Q: The target is an AraC family transcriptional regulator from Streptomyces, possibly a single domain of it, and the binder is a 75-residue miniprotein.

Target: MFDSPDLDLAPYGDIDMTKYVRRSYCSWNDAGQSLLVQCFAHARQVENLLLPGTSDLHLVLCTAGRAVMHVGSEGSSTRRRWTAGRLELMVPGRSTARSYVAASALSTVQVHPRTPS

Starting binder: SDFLELVAAFLARVDPNGNESSLQLTSKEAAELLEGLVEEVRERSRRKNPSRTAIEKSRAIAKQLEAILRRVRKQ

Here is the predicted structure of the unmutated complex.
């Protein structure tokens, strides 16, 4: 994703996300740093992408494409269909492993609202 | 805020002892949450003592989110 000192995104700073996504929009400088909105185009195929948990609120909206996403945690795995209009609300603090082969290329909008302090 | 309360209500459905990493919402629920997000963007813009530039940027973000909401509603 990207590294941001104003949100709890530090765990993502150690991941080379250029293998997995291409970002076409980032609101960080536009929104006064209170709301991060990013638009991504995703790789057609991803195997065992480990995403760390963060303490931020994190919403992921699929805006285009189609895939069956294999979502794992240690010792378990589930299947989720991703199509335009599907939204996932990430559970703070929980990591995930994701694998998929997209039937058509996925695009997402991902939102991190900064909580009031 | 109404947006943060809605997020909290959805997260309350998650088993605190479980291992699910995310909650997948229905299209109707996603539309509700996106409507709340658009209003949250607008509300946050009003809370600051903004310059003209900050106002224009906040409008651009809200416009992008509204465009996405329209796409979601067409699905």
């Amino acid at each position: 994703m990207f590294d941001s000192p104003d949100l709890d995104l530090a765990p993502y700073g150690d991941i080379d996300m250029t293998k997995y996504v291409r970002r076409s929009y980032c609101s960080w400088n536009d929104a006064g740093q209170s709301l991060l909105v990013q638009c991504f185009a995703h790789a057609r195929q991803v195997e065992n992408l480990l995403l760390p948990g963060t303490s931020d609120l994190h919403l992921v909206l699929c805006t285009a494409g189609r895939a069956v996403m294999h979502v794992g945690s240690e010792g378990s795995s589930t299947r989720r269909r991703w199509t335009a209009g599907r939204l996932e609300l990430m559970v703070p603090g929980r990591s995930t492993a994701r694998s998929y082969v997209a039937a058509s290329a996925l695009s997402t909008v991902q939102v991190h609202p900064r909580t009031p302090s | 805020s109404d947006f943060l309360e809605l997020v909290a209500a959805f997260l309350a459905r998650v088993d605190p002892n479980g291992n699910e990493s995310s909650l997948q919402l229905t299209s109707k629920e996603a539309a509700e949450l996106l409507e709340g997000l658009v209003e949250e963007v607008r509300e946050r813009s009003r809370r600051k003592n903004p310059s003209r530039t900050a106002i224009e940027k906040s409008r651009a973000i809200a416009k992008q989110l509204e465009a996405i909401l329209r796409r979601v509603r067409k699905q």

How does the binder sit?

A: Its three helices cover a hydrophobic sheet that includes target Leu59, Leu61, Leu87, Leu89 and Val111. The loop after helix 1 pairs backbone to backbone with target Leu87, Leu89 and Val91. All structures here are modeled, and every effect on binding is a prediction, not a measurement.

Q: The first design changes binder Ser21 to Thr and Leu37 to Asn. Ser21 hydrogen-bonds to target Thr96 and Val91; Leu37 touches target Leu35 and Val111. Is binding preserved, improved or reduced?

A: Reduced, the prediction says. The binder shifts, Thr21 loses the Thr96 bond, and Asn37 leaves both hydrophobic partners, probably being too polar for them. The start remains the running best.

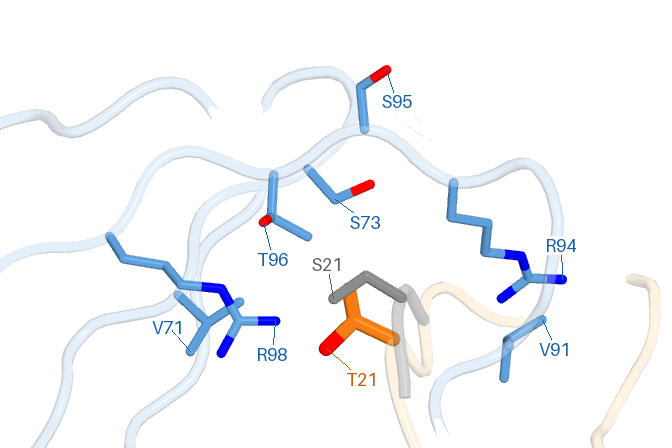
Ser21 to Thr near target Val91 and Thr96, with the old side chain gray, the new one orange and target residues blue. Dashes in these pictures mark polar contacts in a single prediction; only those that persist from model to model count as bonds in the text.

Q: Next come Asn19 to Gly and Lys57 to Arg. Asn19 bonds to target Ser76, and Lys57 meets target Asn29 and Asp30. Would you expect a looser hold?

A: No, the predicted hold is about unchanged, so neither is kept. Gly19's backbone bonds to target Ser73, and Arg57 still touches Asp30, suggesting an even trade.

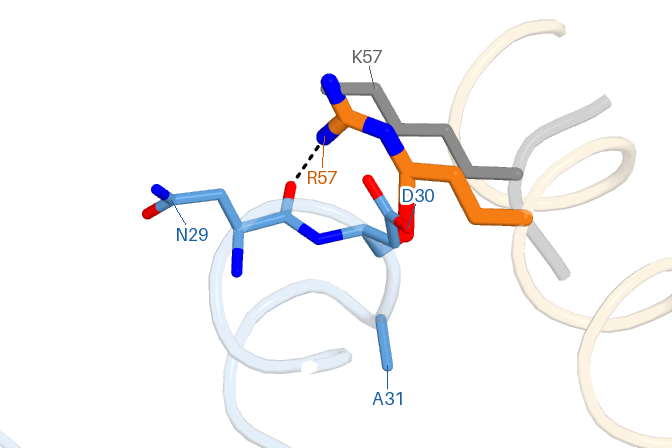
Lys57 to Arg beside target Asn29 and Asp30.

Q: Do Gln24 to Asn and Arg71 to Glu improve binding? Gln24 contacts target Arg80, Arg81, Arg86 and Glu88, while Arg71 grazes target Thr63.

A: No, a large regression is predicted. Asn24 keeps only Arg80, probably for lack of reach, and Glu71 has no steady partner.

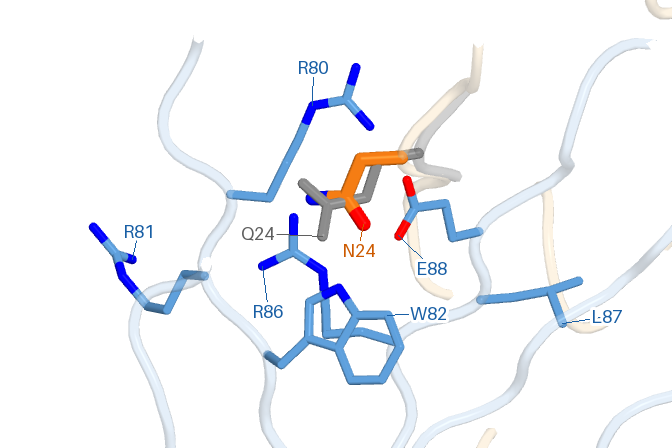
Gln24 to Asn among target Arg80, Arg86 and Glu88.

Q: Val7 rests on target Leu57 and Leu89, and Ala30 on target Leu87. How does binding fare with Val7 to Asp and Ala30 to Val?

A: It is predicted to fall. The binder moves, Asp7 loses both leucines, and Val30 meets target Leu61. Charge at 7 or bulk at 30 may be responsible.

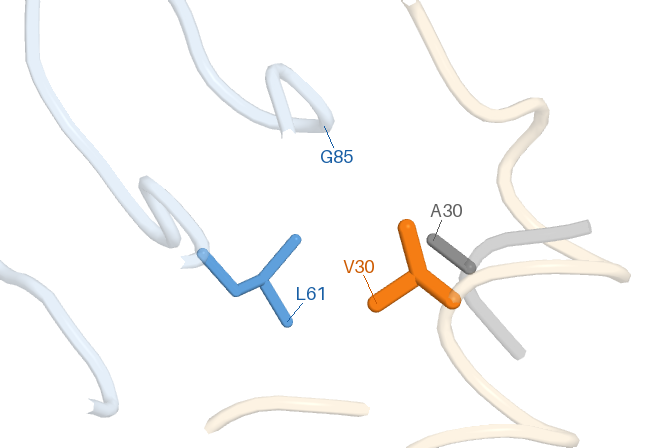
Ala30 to Val near target Leu61 and Gly85, with the old binder overlaid on the new pose.

Q: Would Leu25 to Met and Leu65 to Trp loosen the hold? Leu25 pairs with and lies against target Leu87; Leu65 brushes target Val37.

A: Yes, the predicted hold loosens sharply. No reliable arrangement emerges, so contacts cannot explain it, though tryptophan may be too large here.

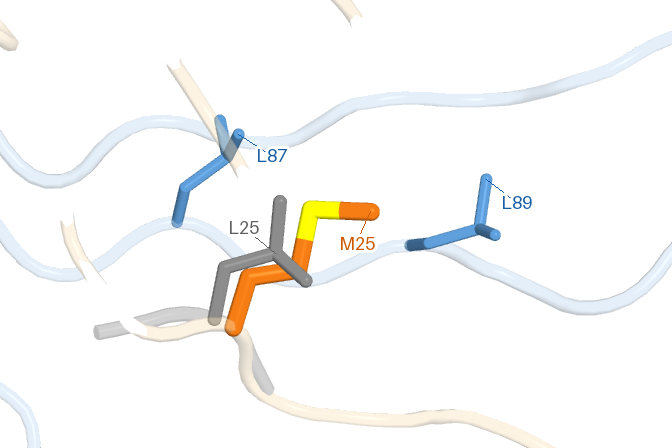
Leu25 to Met by target Leu87 and Leu89.

Q: Are Arg47 to Lys and Gln75 to Arg an improvement? Arg47 skims target Pro116, and Gln75 touches target Ala84.

A: No, computed binding is neither better nor worse, and both are dropped. Lys47 has no steady contact and Arg75 only grazes Ala84, so these edge positions probably contribute little.

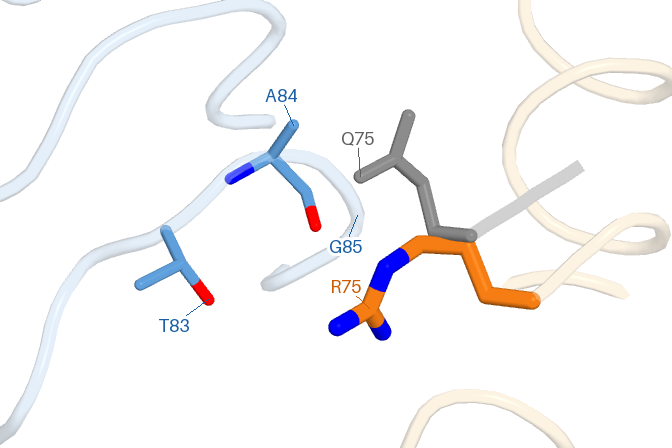
Gln75 to Arg near target Ala84.

Q: Ile68 sits against target Leu61 and Val109, and Arg71 is just within reach of target Thr63. Is binding preserved after Ile68 to Leu and Arg71 to Lys?

A: Preserved, as modeled. Leu68 loses Val109 but keeps Leu61, which apparently suffices, and Lys71 has no steady partner. The start is still the running best.

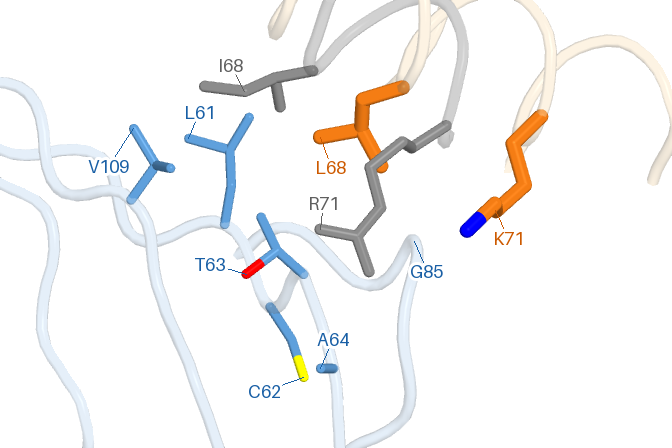
Ile68 to Leu and Arg71 to Lys near target Leu61, Thr63 and Val109.

Q: Ser22 hydrogen-bonds to target Arg80, Glu88 and Arg98, and Leu23 pairs with target Leu89. Would Ser22 to Phe and Leu23 to Asn weaken the hold?

A: Yes, greatly, by prediction. The binder finds no dependable placement. Phenylalanine lacks serine's hydroxyl and may crowd this polar spot, while asparagine may suit the nonpolar neighbors poorly.

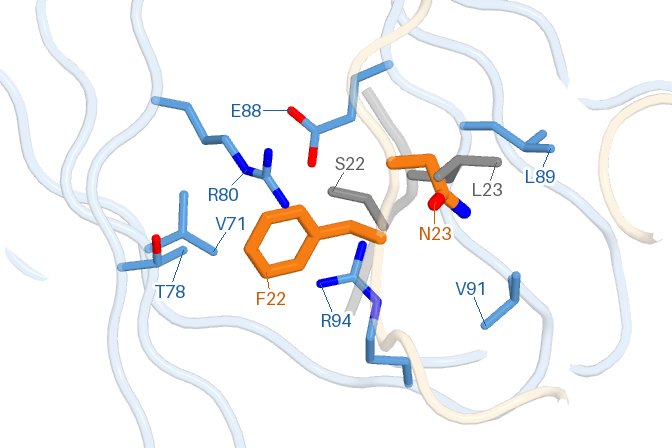
Ser22 to Phe and Leu23 to Asn near target Arg80, Glu88 and Leu89.

Q: Do Ala30 to Leu and Ile68 to Thr help? The originals cover target Leu87, and target Leu61 and Val109, respectively.

A: No, the model gives a regression. The binder shifts, Leu30 meets target Leu61, Ala84 and Gly85, and Thr68 touches only target Thr63. Both enlargements at 30 accompany a shift, hinting at limited room.

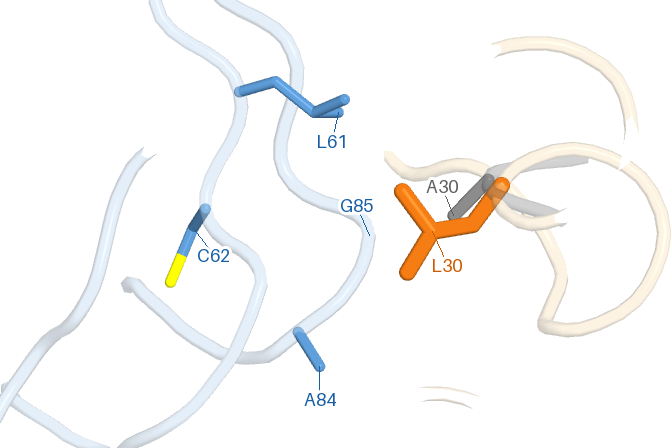
Ala30 to Leu near target Leu61, Ala84 and Gly85, with the old binder overlaid on the new pose.

Q: Leu11 contacts target Leu89 and Pro92, and Val41 contacts target Leu35. What happens to binding with Leu11 to Asp and Val41 to Ile?

A: It is predicted to improve, making this the running best. The binder resettles, with Asp11 against target Leu57 and Ile41 against target Val37. Binder Phe10 and Leu23 now cover Leu89, perhaps making up for Leu11. Neither mutation can be credited alone.

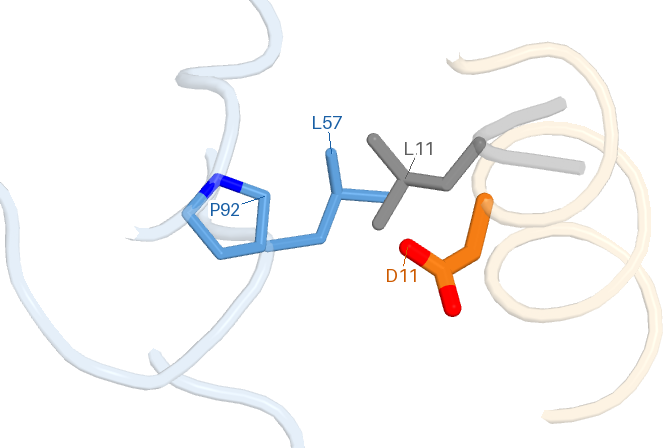
Leu11 to Asp near target Leu57 and Pro92, with the old binder overlaid on the new pose.

Q: In that design, Leu34 lies on target Leu61, and Leu65 on target Val109. Would Leu34 to Tyr and Leu65 to Phe loosen the hold?

A: Yes, a far looser hold is expected. No trustworthy complex emerges; the rings may not fit where the leucines do.

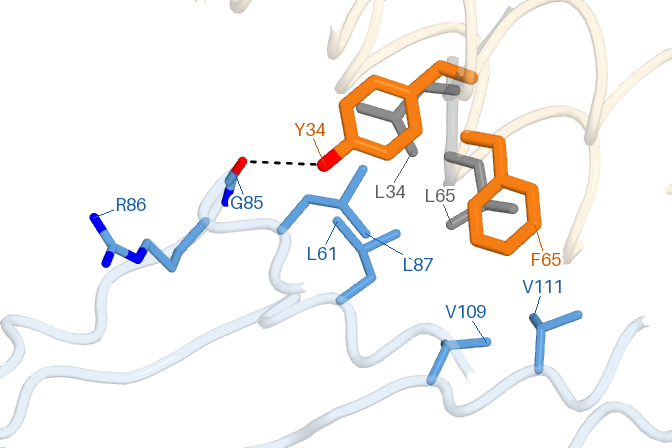
Leu34 to Tyr and Leu65 to Phe near target Leu61 and Val109.

Q: Do Ser58 to Ala and Ile68 to Val improve matters? Ser58 grazes target Tyr25, and Ile68 now touches target Leu61 and Thr63.

A: Yes, an improvement is predicted, and this becomes the running best. Val68 keeps both partners, while Ala58 and binder Arg44 gain target Trp28. Closer packing around that ring may explain the gain.

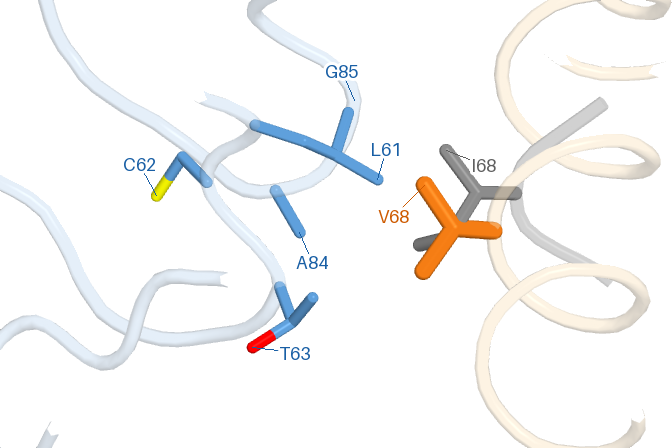
Ile68 to Val beside target Leu61 and Thr63.

Q: Leu23 pairs with target Leu89 and lies against it and target Val91; Ser45 brushes target Trp28. Does binding survive Leu23 to Tyr and Ser45 to Ala?

A: Modeled binding is reduced. Ala45 has no steady partner. Tyr23 keeps the backbone pairing, but it and binder Leu25 and Leu33 stop packing against Leu89, a likely cost.

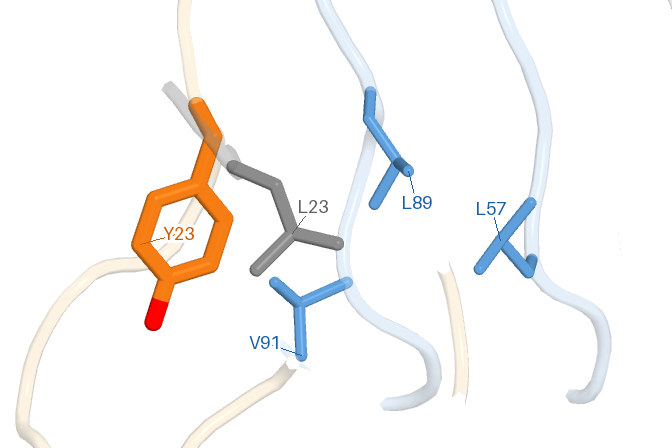
Leu23 to Tyr near target Leu89 and Val91.

Q: Would Arg13 to Lys and Lys57 to Arg slacken the hold? Arg13 has no steady target contact, and Lys57 now touches target Met1.

A: Yes, it is predicted to loosen. Lys13 stays unengaged, Arg57 moves to target Tyr25, and binder Arg44 and Ala58 lose target Trp28. That contact is absent from the starting design, which may be why Arg57 is tolerated there.

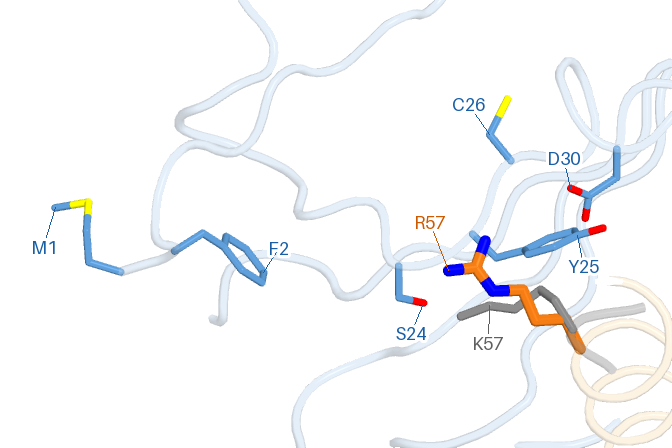
Lys57 to Arg near target Met1 and Tyr25.

Q: Ser22 now rests on target Glu88, and Leu65 on target Val109. Are Ser22 to Trp and Leu65 to Met an improvement?

A: No, they bring a large predicted regression. Trp22 still meets Glu88, but the binder shifts, Met65 only skims target Val37, and binder Ala58 loses target Trp28. Bulk at 22 or losing leucine's shape at 65 could be the cause.

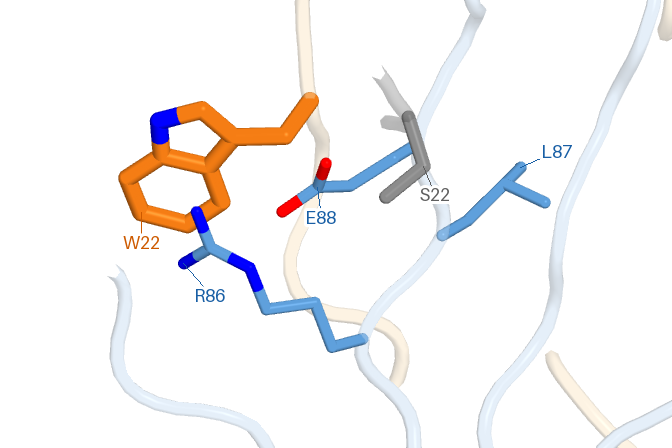
Ser22 to Trp beside target Glu88, with the old binder overlaid on the new pose.

Q: Leu33 covers target Leu59, Leu87 and Leu89. Arg44 lies on target Trp28 and Leu35, salt-bridges target Asp30 and bonds to target Gln33's backbone. How does binding respond to Leu33 to Gln and Arg44 to Gln?

A: It drops steeply in the prediction, with no reliable placement. Glutamine is probably too polar for the leucine cluster, and it cannot form a salt bridge.

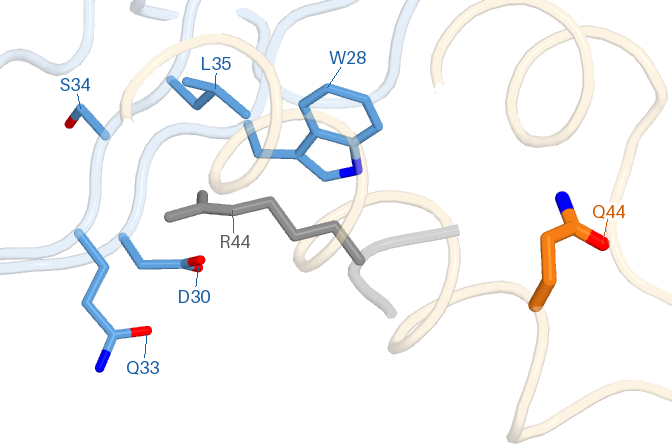
Arg44 to Gln near target Trp28 and Asp30, with the variant overlaid on the earlier pose.

Q: Would Gln24 to Asp and Val68 to Ser loosen the hold? Gln24 now just grazes target Arg80; Val68 contacts target Leu61 and Thr63.

A: Yes, the computed hold is much looser. Asp24 gains a salt bridge to target Arg86, but Ser68 loses Leu61, as Thr68 does. That hydrophobic loss may outweigh the charge pair.

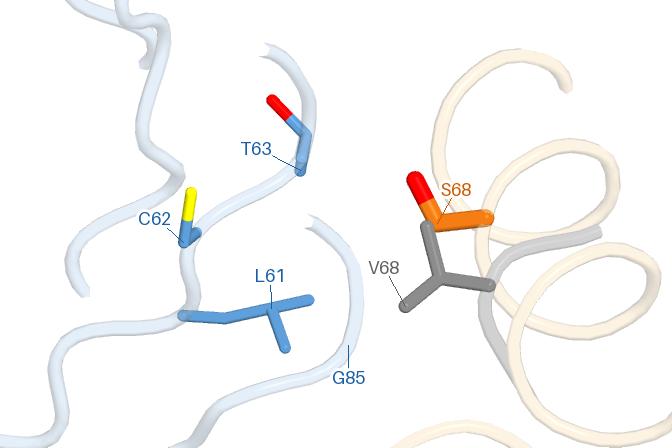
Val68 to Ser near target Leu61 and Thr63.

Q: Do Leu33 to Tyr and Arg44 to His improve binding? Leu33 sits on the three target leucines, and Arg44 by target Trp28 and Asp30.

A: No, a severe regression is predicted, without a dependable complex. Tyrosine may fit the cluster poorly, and histidine lacks arginine's reach and steady charge.

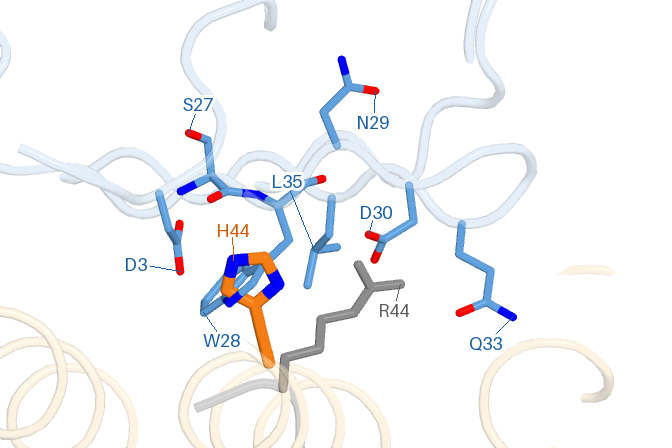
Arg44 to His near target Trp28 and Asp30, with the variant overlaid on the earlier pose.

Q: Which design is best overall?

A: The one carrying Leu11 to Asp, Val41 to Ile, Ser58 to Ala and Ile68 to Val. Its modeled interface is confident, and its predicted binding is far better than the start's.

Final binder: SDFLELVAAFDARVDPNGNESSLQLTSKEAAELLEGLVEEIRERSRRKNPSRTAIEKARAIAKQLEAVLRRVRKQ

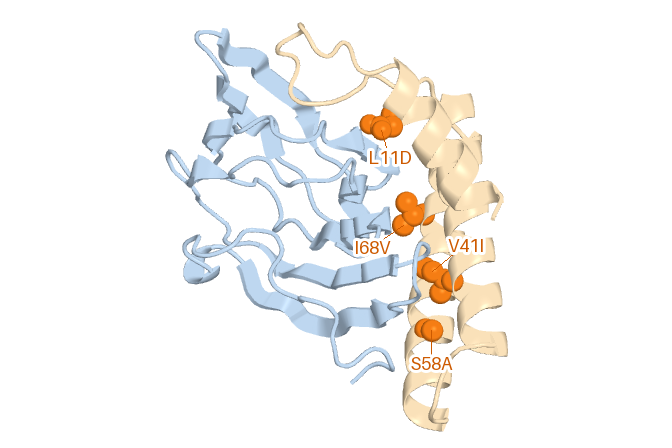
The final complex, with the target pale blue, the binder pale orange and the changed side chains as orange spheres.

Q: What does this target want from a binder?

A: Mutations come in pairs, so single-position lessons are inferences. The predictions favor aliphatic side chains over the target's hydrophobic sheet: leucine at binder positions 23, 25, 33, 34, 37 and 65, and valine, isoleucine or leucine at 68. They also favor a loop paired with target Leu89 and Val91, with backbone bonds to target Arg94. Around target Trp28, they favor binder Ile41, Ala58 and Arg44, the last also bridging to target Asp30.

They disfavor aromatic or polar replacements for those leucines, methionine at 65, hydroxyls at 68, bulk at 22 or 30, and shorter side chains at 24 or 44.